The target is a bacterial 5-carboxymethyl-2-hydroxymuconate Delta-isomerase.

Target sequence: MPQIAIEYSANLEGAFDPAALASALHATAAEAIGVELESCKTRLVPVERWVIGDGGPRHAMLHVDFRILSGRDQAAKTRLGEGLLARAAEALKGAEGRFDLQVTVEVHDLDRANYHKISLARAG

Starting nanobody, numbered sequentially along the chain: QVQLVESGGGLVQVGGSLRLSCVVSGSLFNNVALGWYRQAPGKRREMVADIYSDGDTFYAGSVKGRFTISRDNAKKTSYLQMNNVKPEDTGVYYCRLVRGQVYWGQGTQVTVSS

In silico complex, binder last:
Amino acid sequence: MPQIAIEYSANLEGAFDPAALASALHATAAEAIGVELESCKTRLVPVERWVIGDGGPRHAMLHVDFRILSGRDQAAKTRLGEGLLARAAEALKGAEGRFDLQVTVEVHDLDRANYHKISLARAG
Amino acid sequence: QVQLVESGGGLVQVGGSLRLSCVVSGSLFNNVALGWYRQAPGKRREMVADIYSDGDTFYAGSVKGRFTISRDNAKKTSYLQMNNVKPEDTGVYYCRLVRGQVYWGQGTQVTVSS
């Protein structure tokens, strides 16, 4: 059920491994809030055009939008958000010093009553 | 429209030197980041060097001390001086320009032979 987006300014291409970060975020969520790994769905979104602050070429961003079904308490969501941020910071460690880099995470509740899912299994 | 044209690639012997050039046309050259990236067969494109408009430079660990990036603002040109080349330096080298988006050149082949 987690719906995840990792948006990053395209000047970060080659500075980190987006798929490895997505896997680390999934593992973090499983640990922090008990979701199944197979239910985590991440879209990796290089942002082709961006403006940050004064528009200088050294500015870069990575933002994690992490949506989970409602019902977890605030302590659980705080642990998740802090863990997600730590993993994103680790993933961008190799970019340190090259960019004026801002890394951000948001954790949002999905409205449980309005979340719909079906699994279409492969026929045996 | 921004265009980047690389030149200077070719064959070079292990331990030798080669200088790559990238001429930028069709855009402001001020307040842009310039860089060189490379891609070996079957591998992902990786950063080699970046240079910002203030002259600040950054290098991949694998090339630090051997390669030097520079820029000539009057000629709108980025240079990559490759010294003491190794077989691992073989690949297609791409010029890169950043200002609110990323622009790539077509690439120039560098082949290091023993």

Every structure and every change in binding described here is a computed prediction, not a measurement.

The first design makes the mutation Y52L in the binder's CDR2. The tyrosine rests against target P57 and R58 and hydrogen bonds to the backbone of target R98. Predicted affinity after Y52L stands far below that of the starting design, which remains the running best. The variant has no reliable pose. Leucine cannot make the hydrogen bond, and probably fits less well than the flat ring.

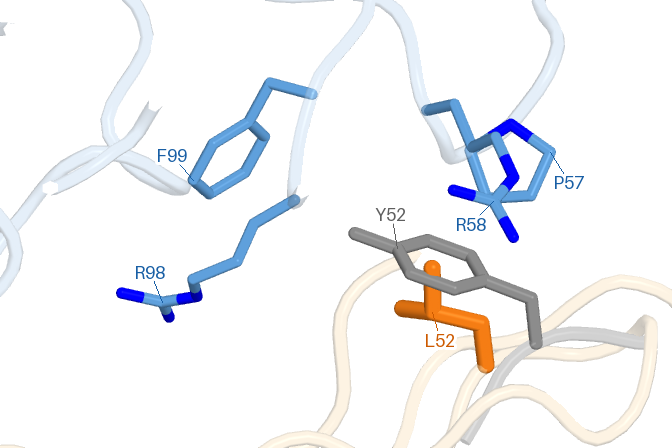
Y52L beside target P57, R58, R98 and F99, with the old side chain in gray, the new one in orange and the target's residues in blue. Dashes in these pictures mark polar contacts in a single prediction; the text counts only contacts that most of the models share.

Next comes G100W in CDR3, where the glycine forms a backbone-to-backbone hydrogen bond with target W50. The computed verdict is a loss. That bond survives, but the tryptophan adds no contact, and a salt bridge between binder R44 and target D17 disappears. The bulky ring may shift the binder while offering nothing in return.

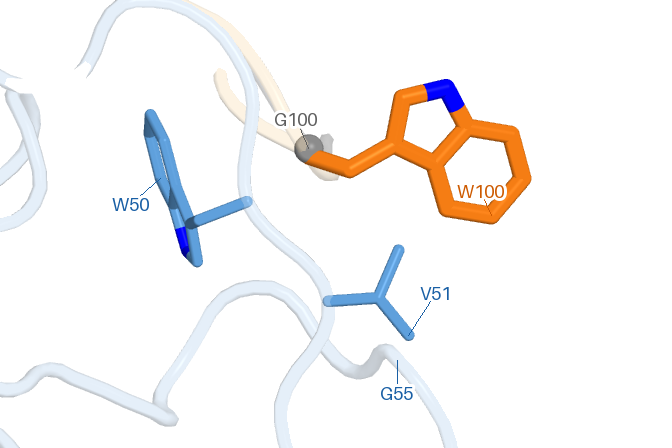
G100W with target W50, V51 and G55.

D56T and G100D are tried together. Binder D56, in CDR2, lies against target R58 and forms a salt bridge with it, while G100 bonds to the backbone of target W50. The bottom line is much poorer predicted binding, with no dependable pose. Removing the salt bridge is a plausible cause, though this design cannot separate the two mutations.

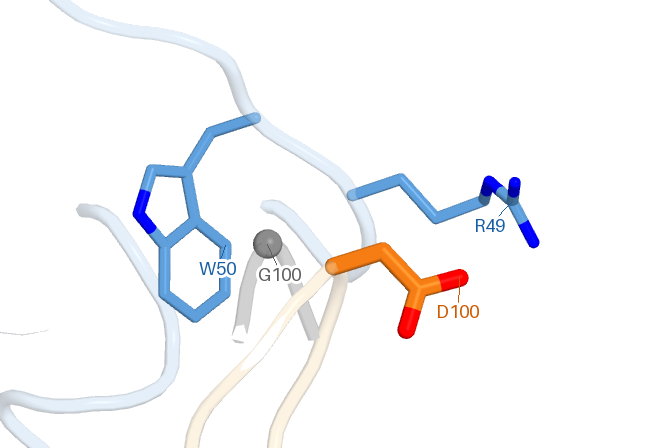
G100D, laid onto the earlier design's pose, with target R49 and W50.

V102P changes a CDR3 valine that sits against target A10 and W50. With proline there, the complex is expected to form far less readily. No clear binding arrangement emerges. Proline restricts the backbone and removes its amide hydrogen, which may distort this end of the loop.

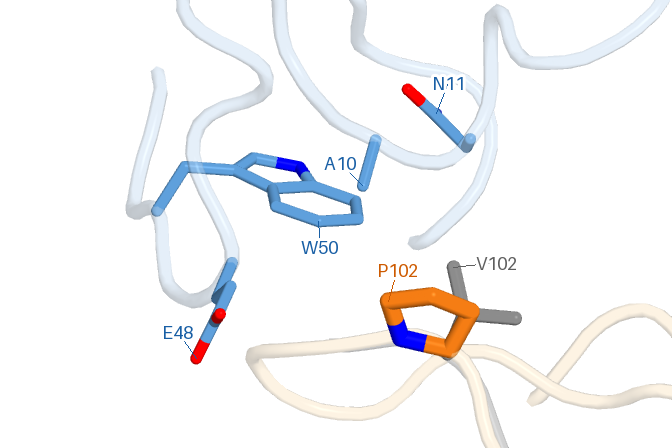
V102P on the earlier design's pose, near target A10, N11, E48 and W50.

F58V shrinks a CDR2 phenylalanine that covers target G97 and R98. Here, modelled binding suffers badly. Valine still reaches target R98 but loses G97. Binder R96 is no longer close to the like charge of target R98, yet any relief seems too small to make up for the missing ring.

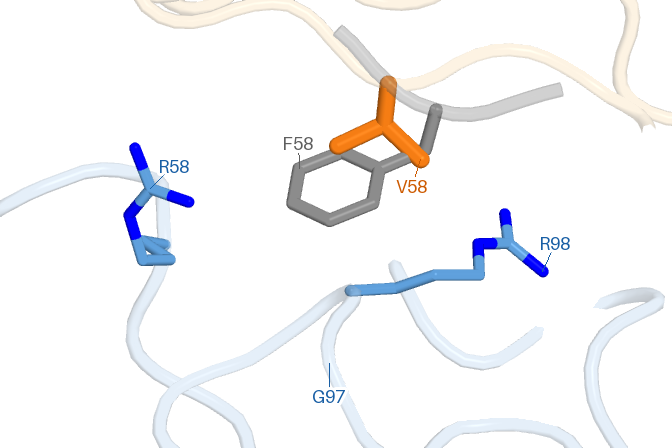
F58V with target R58, G97 and R98.

D50W replaces the CDR2 aspartate that forms a salt bridge with target R98. Predicted affinity falls far below that of the running best, and the binder cannot be placed with confidence. Tryptophan removes the arginine's charge partner and probably crowds the space it occupies.

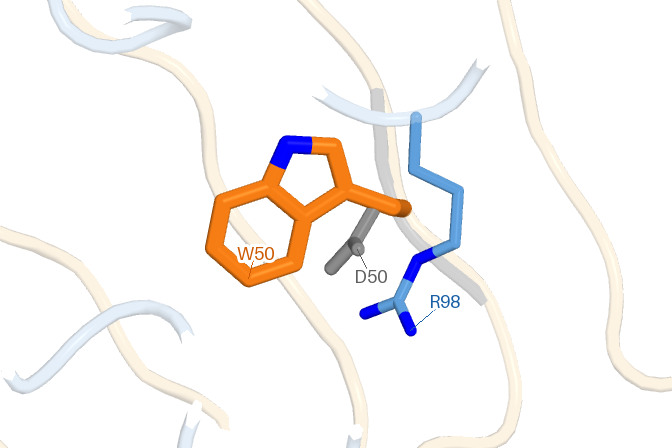
D50W on the earlier design's pose, beside target R98.

Now D56T is tried alone, changing the aspartate that both touches and pairs with target R58. The predicted verdict is a large loss, without a trustworthy pose. This mutation is therefore damaging even without G100D, most likely because neutral threonine cannot replace the salt bridge.

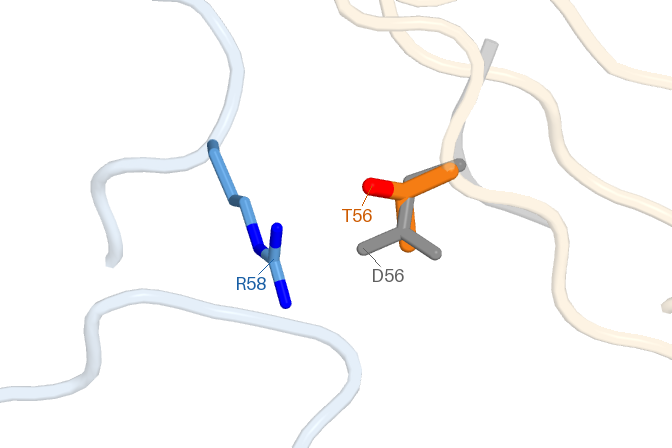
D56T beside target R58.

F58E puts an acid in place of the binder ring that lies over target G97 and R98. The upshot is much weaker computed binding, and no pose is convincing. A negative charge might look attractive among the target's arginines, but this position appears to need a broad packing surface more.

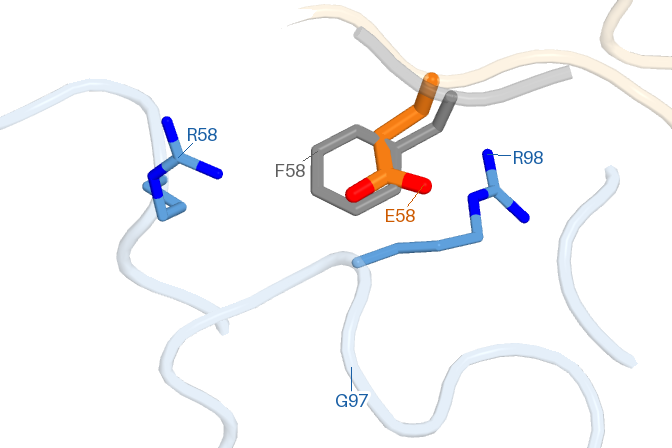
F58E with target R58, G97 and R98.

Y52S and F58D change two CDR2 aromatics at once. The tyrosine contacts target P57, R58 and the R98 backbone, and the phenylalanine contacts target G97 and R98. The complex is predicted to form much less readily, and its geometry is uncertain. Neither mutation is isolated, but the result fits the idea that small polar side chains cannot stand in for these rings.

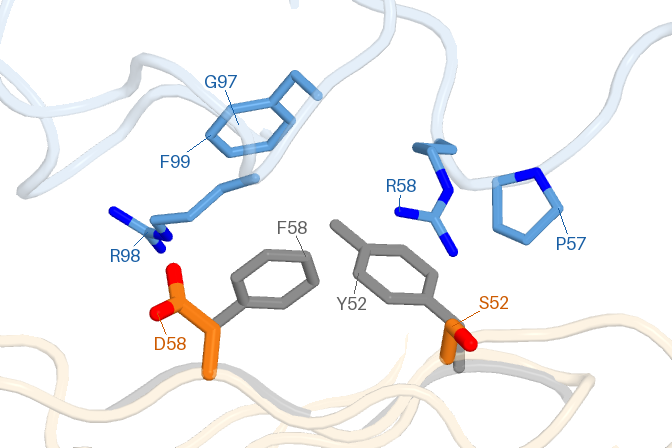
Y52S and F58D on the earlier design's pose, with target P57, R58, G97, R98 and F99.

F58T tries threonine at the binder position facing target G97 and R98. Predicted binding suffers, though less than with valine. Threonine keeps the R98 contact and loses G97. Binder Y37 loses its hydrogen bond to target R98, binder R44 loses its bridge to target D17, and binder R96 is no longer near target R98. The absent ring is again the likely cost, but the contacts do not explain why threonine does better than valine.

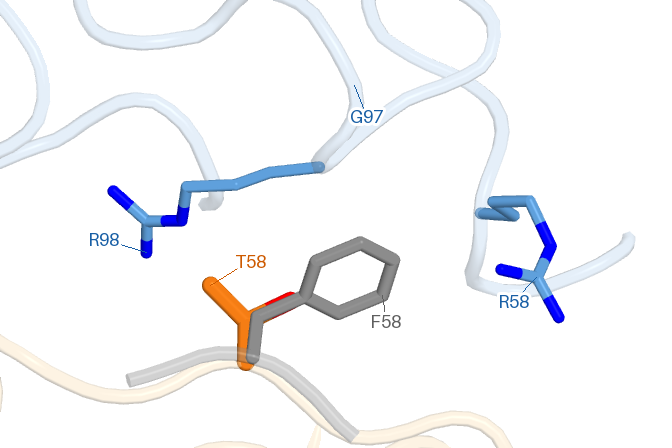
F58T with target R58, G97 and R98.

Q101H alters a CDR3 glutamine that lies along target R49 and hydrogen bonds to it. Expected affinity stands about level with that of the running best, so the mutation is not kept. Histidine still leans on target R49 but bonds to the backbone of target E48, and binder R44's salt bridge is lost. One hydrogen bond may roughly pay for the other.

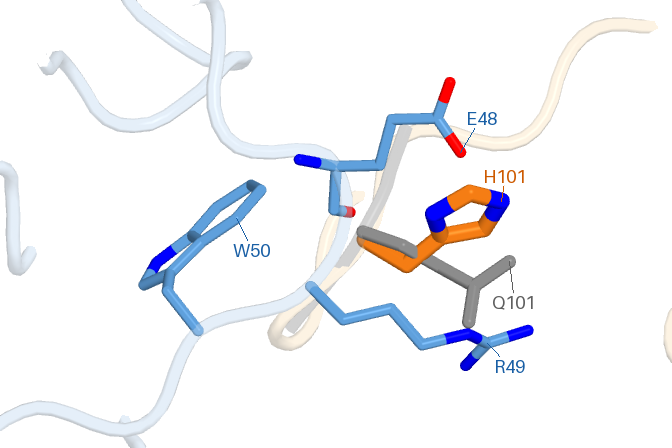
Q101H with target E48, R49 and W50.

The next design combines Y52N and D54T. Binder Y52 meets target P57, R58 and the R98 backbone, while binder D54 forms a salt bridge with target R58. The computed verdict is a heavy loss, with no reliable pose to inspect. Target R58 is deprived of both a ring and a charge partner, and either could be responsible.

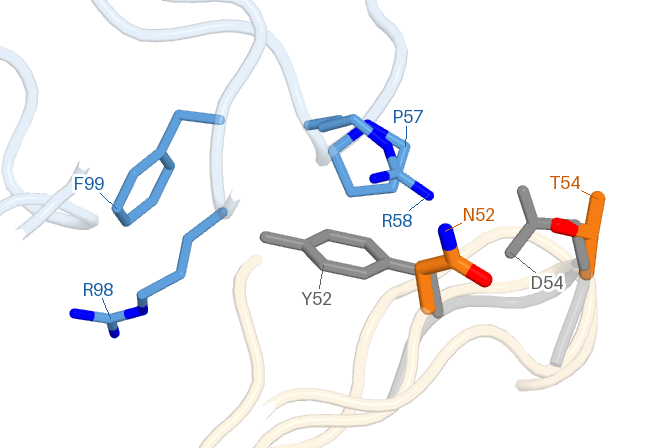
Y52N and D54T on the earlier design's pose, with target P57, R58, R98 and F99.

D50E lengthens the binder acid that pairs with target R98 by one methylene group. The bottom line is improved predicted binding, and this design becomes the running best. Glutamate keeps the salt bridge, although binder Y37's bond to target R98 and binder R44's bridge to target D17 drop out. The extra reach may let the charges meet at a better angle, but the contacts alone do not show this.

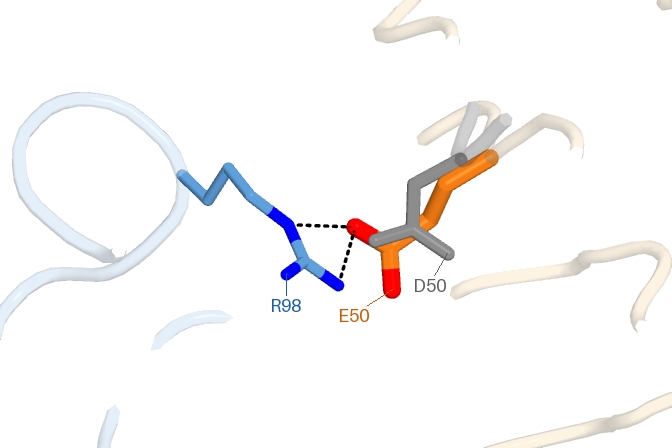
D50E beside target R98.

With D50E carried forward, V98S changes a CDR3 valine that nestles against target N11 and W50. The complex is expected to form more readily, and V98S joins the running best. Serine only grazes target N11, W50 and P57. Meanwhile binder Y37 regains its bond to target R98, binder V102 picks up target N11, and binder A33 eases away from target P57. A smaller side chain may let its neighbors settle more comfortably.

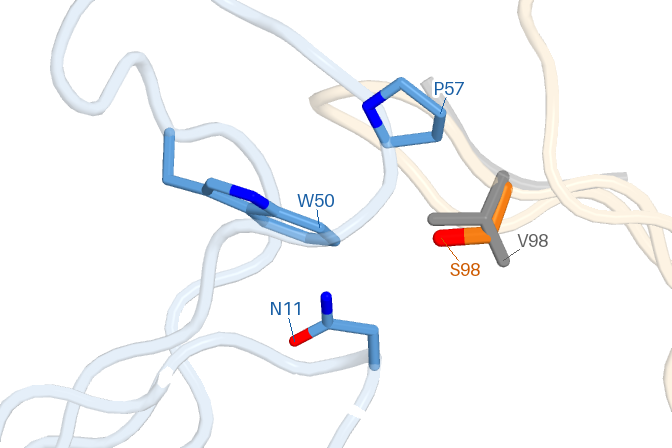
V98S with target N11, W50 and P57.

D54Q swaps a CDR2 aspartate, salt bridged to target R58, for a neutral amide. Modelled binding suffers severely, and no pose is well supported. Glutamine can still make hydrogen bonds, so the negative charge is probably what matters here.

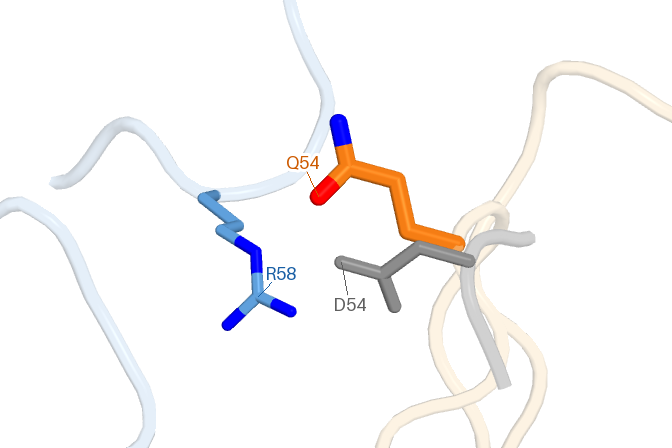
D54Q on the earlier design's pose, beside target R58.

In CDR1, N31Y enlarges an asparagine that only brushes target P57. Predicted affinity lands far below that of the running best. With no dependable pose the cause is unclear, though tyrosine may be too large for the space or may reshape the loop.

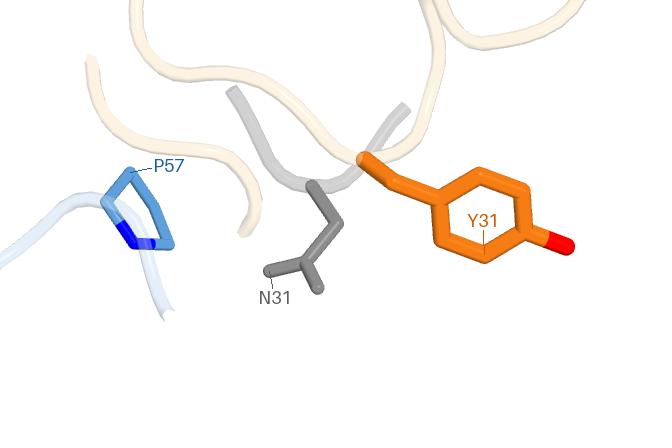
N31Y on the earlier design's pose, beside target P57.

A33L and V102L arrive together. Binder A33, in CDR1, has only glancing contact with target P57, while binder V102 sits against target A10, N11 and W50. The predicted verdict is a gain, and both mutations enter the running best. Each leucine keeps its predecessor's contacts. Binder Y37 and M47 lose their contacts with target R98, and binder R96 loses its bond to the backbone of target N11. Larger hydrophobic side chains may fill space better, but the contacts do not explain the gain, and neither mutation can take the credit alone.

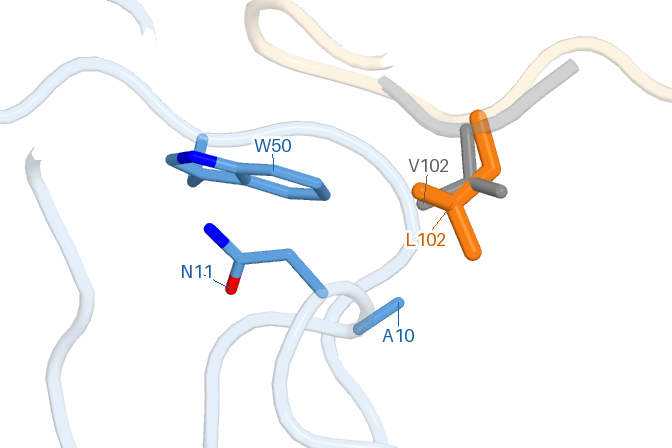
V102L with target A10, N11 and W50.

G100R puts a long, charged side chain on the CDR3 glycine whose backbone pairs with that of target W50. In the prediction, binding is essentially unaffected, and the running best stays as it is. Arginine keeps the backbone bond, touches target V51 and hydrogen bonds to the backbone of target G55. The cost of ordering and partly desolvating it may cancel those additions.

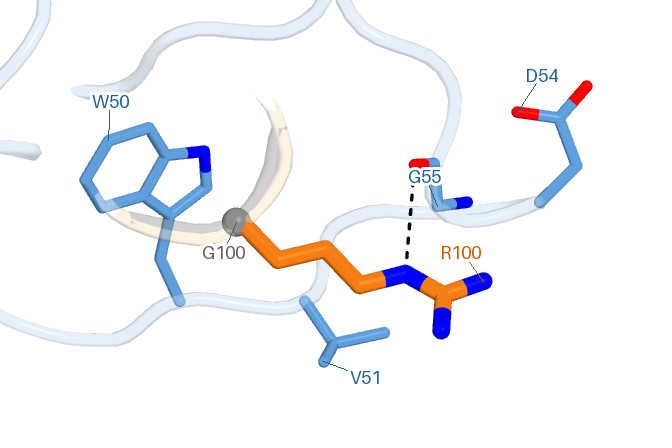
G100R with target W50, V51, D54 and G55.

The best design overall carries D50E, V98S, A33L and V102L. It is predicted to bind far better than the starting nanobody, and its interface is modelled with confidence.

Final sequence: QVQLVESGGGLVQVGGSLRLSCVVSGSLFNNVLLGWYRQAPGKRREMVAEIYSDGDTFYAGSVKGRFTISRDNAKKTSYLQMNNVKPEDTGVYYCRLSRGQLYWGQGTQVTVSS

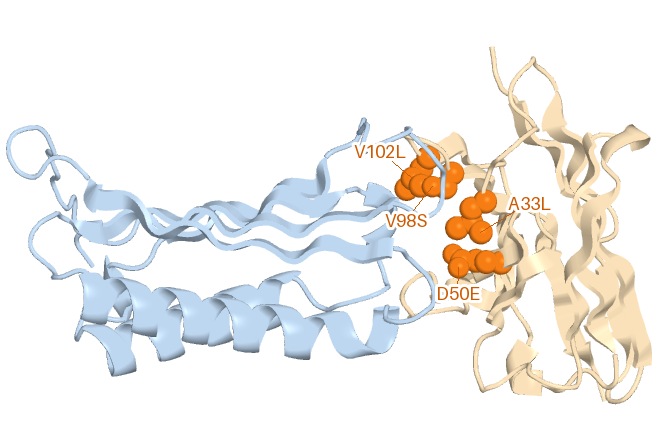
The whole final complex, with the target in pale blue, the binder in pale orange and the side chains that differ from the start as orange spheres.

Against this target, the predictions favor a CDR2 that surrounds the loop arginines R58 and R98 with acids and aromatic rings. Binder D54 and D56 supply negative charge to target R58, and binder position 50 supplies it to target R98, with glutamate preferred over aspartate. Binder Y52 lays its ring against target P57 and R58 while bonding to the R98 backbone, and binder F58 covers target G97 and R98.

CDR3 has more latitude. The predictions favor a small serine at binder position 98, a backbone bond from position 100 to target W50, and glutamine or histidine at 101 against target R49. Position 102 suits a hydrophobic side chain facing target A10, N11 and W50, with leucine favored when it comes together with leucine at binder position 33.

The changes they disfavor in the binder are neutralizing the CDR2 acids, trading either CDR2 ring for a smaller or acidic side chain, placing proline at 102, and adding a large aromatic at 31, 50 or 100.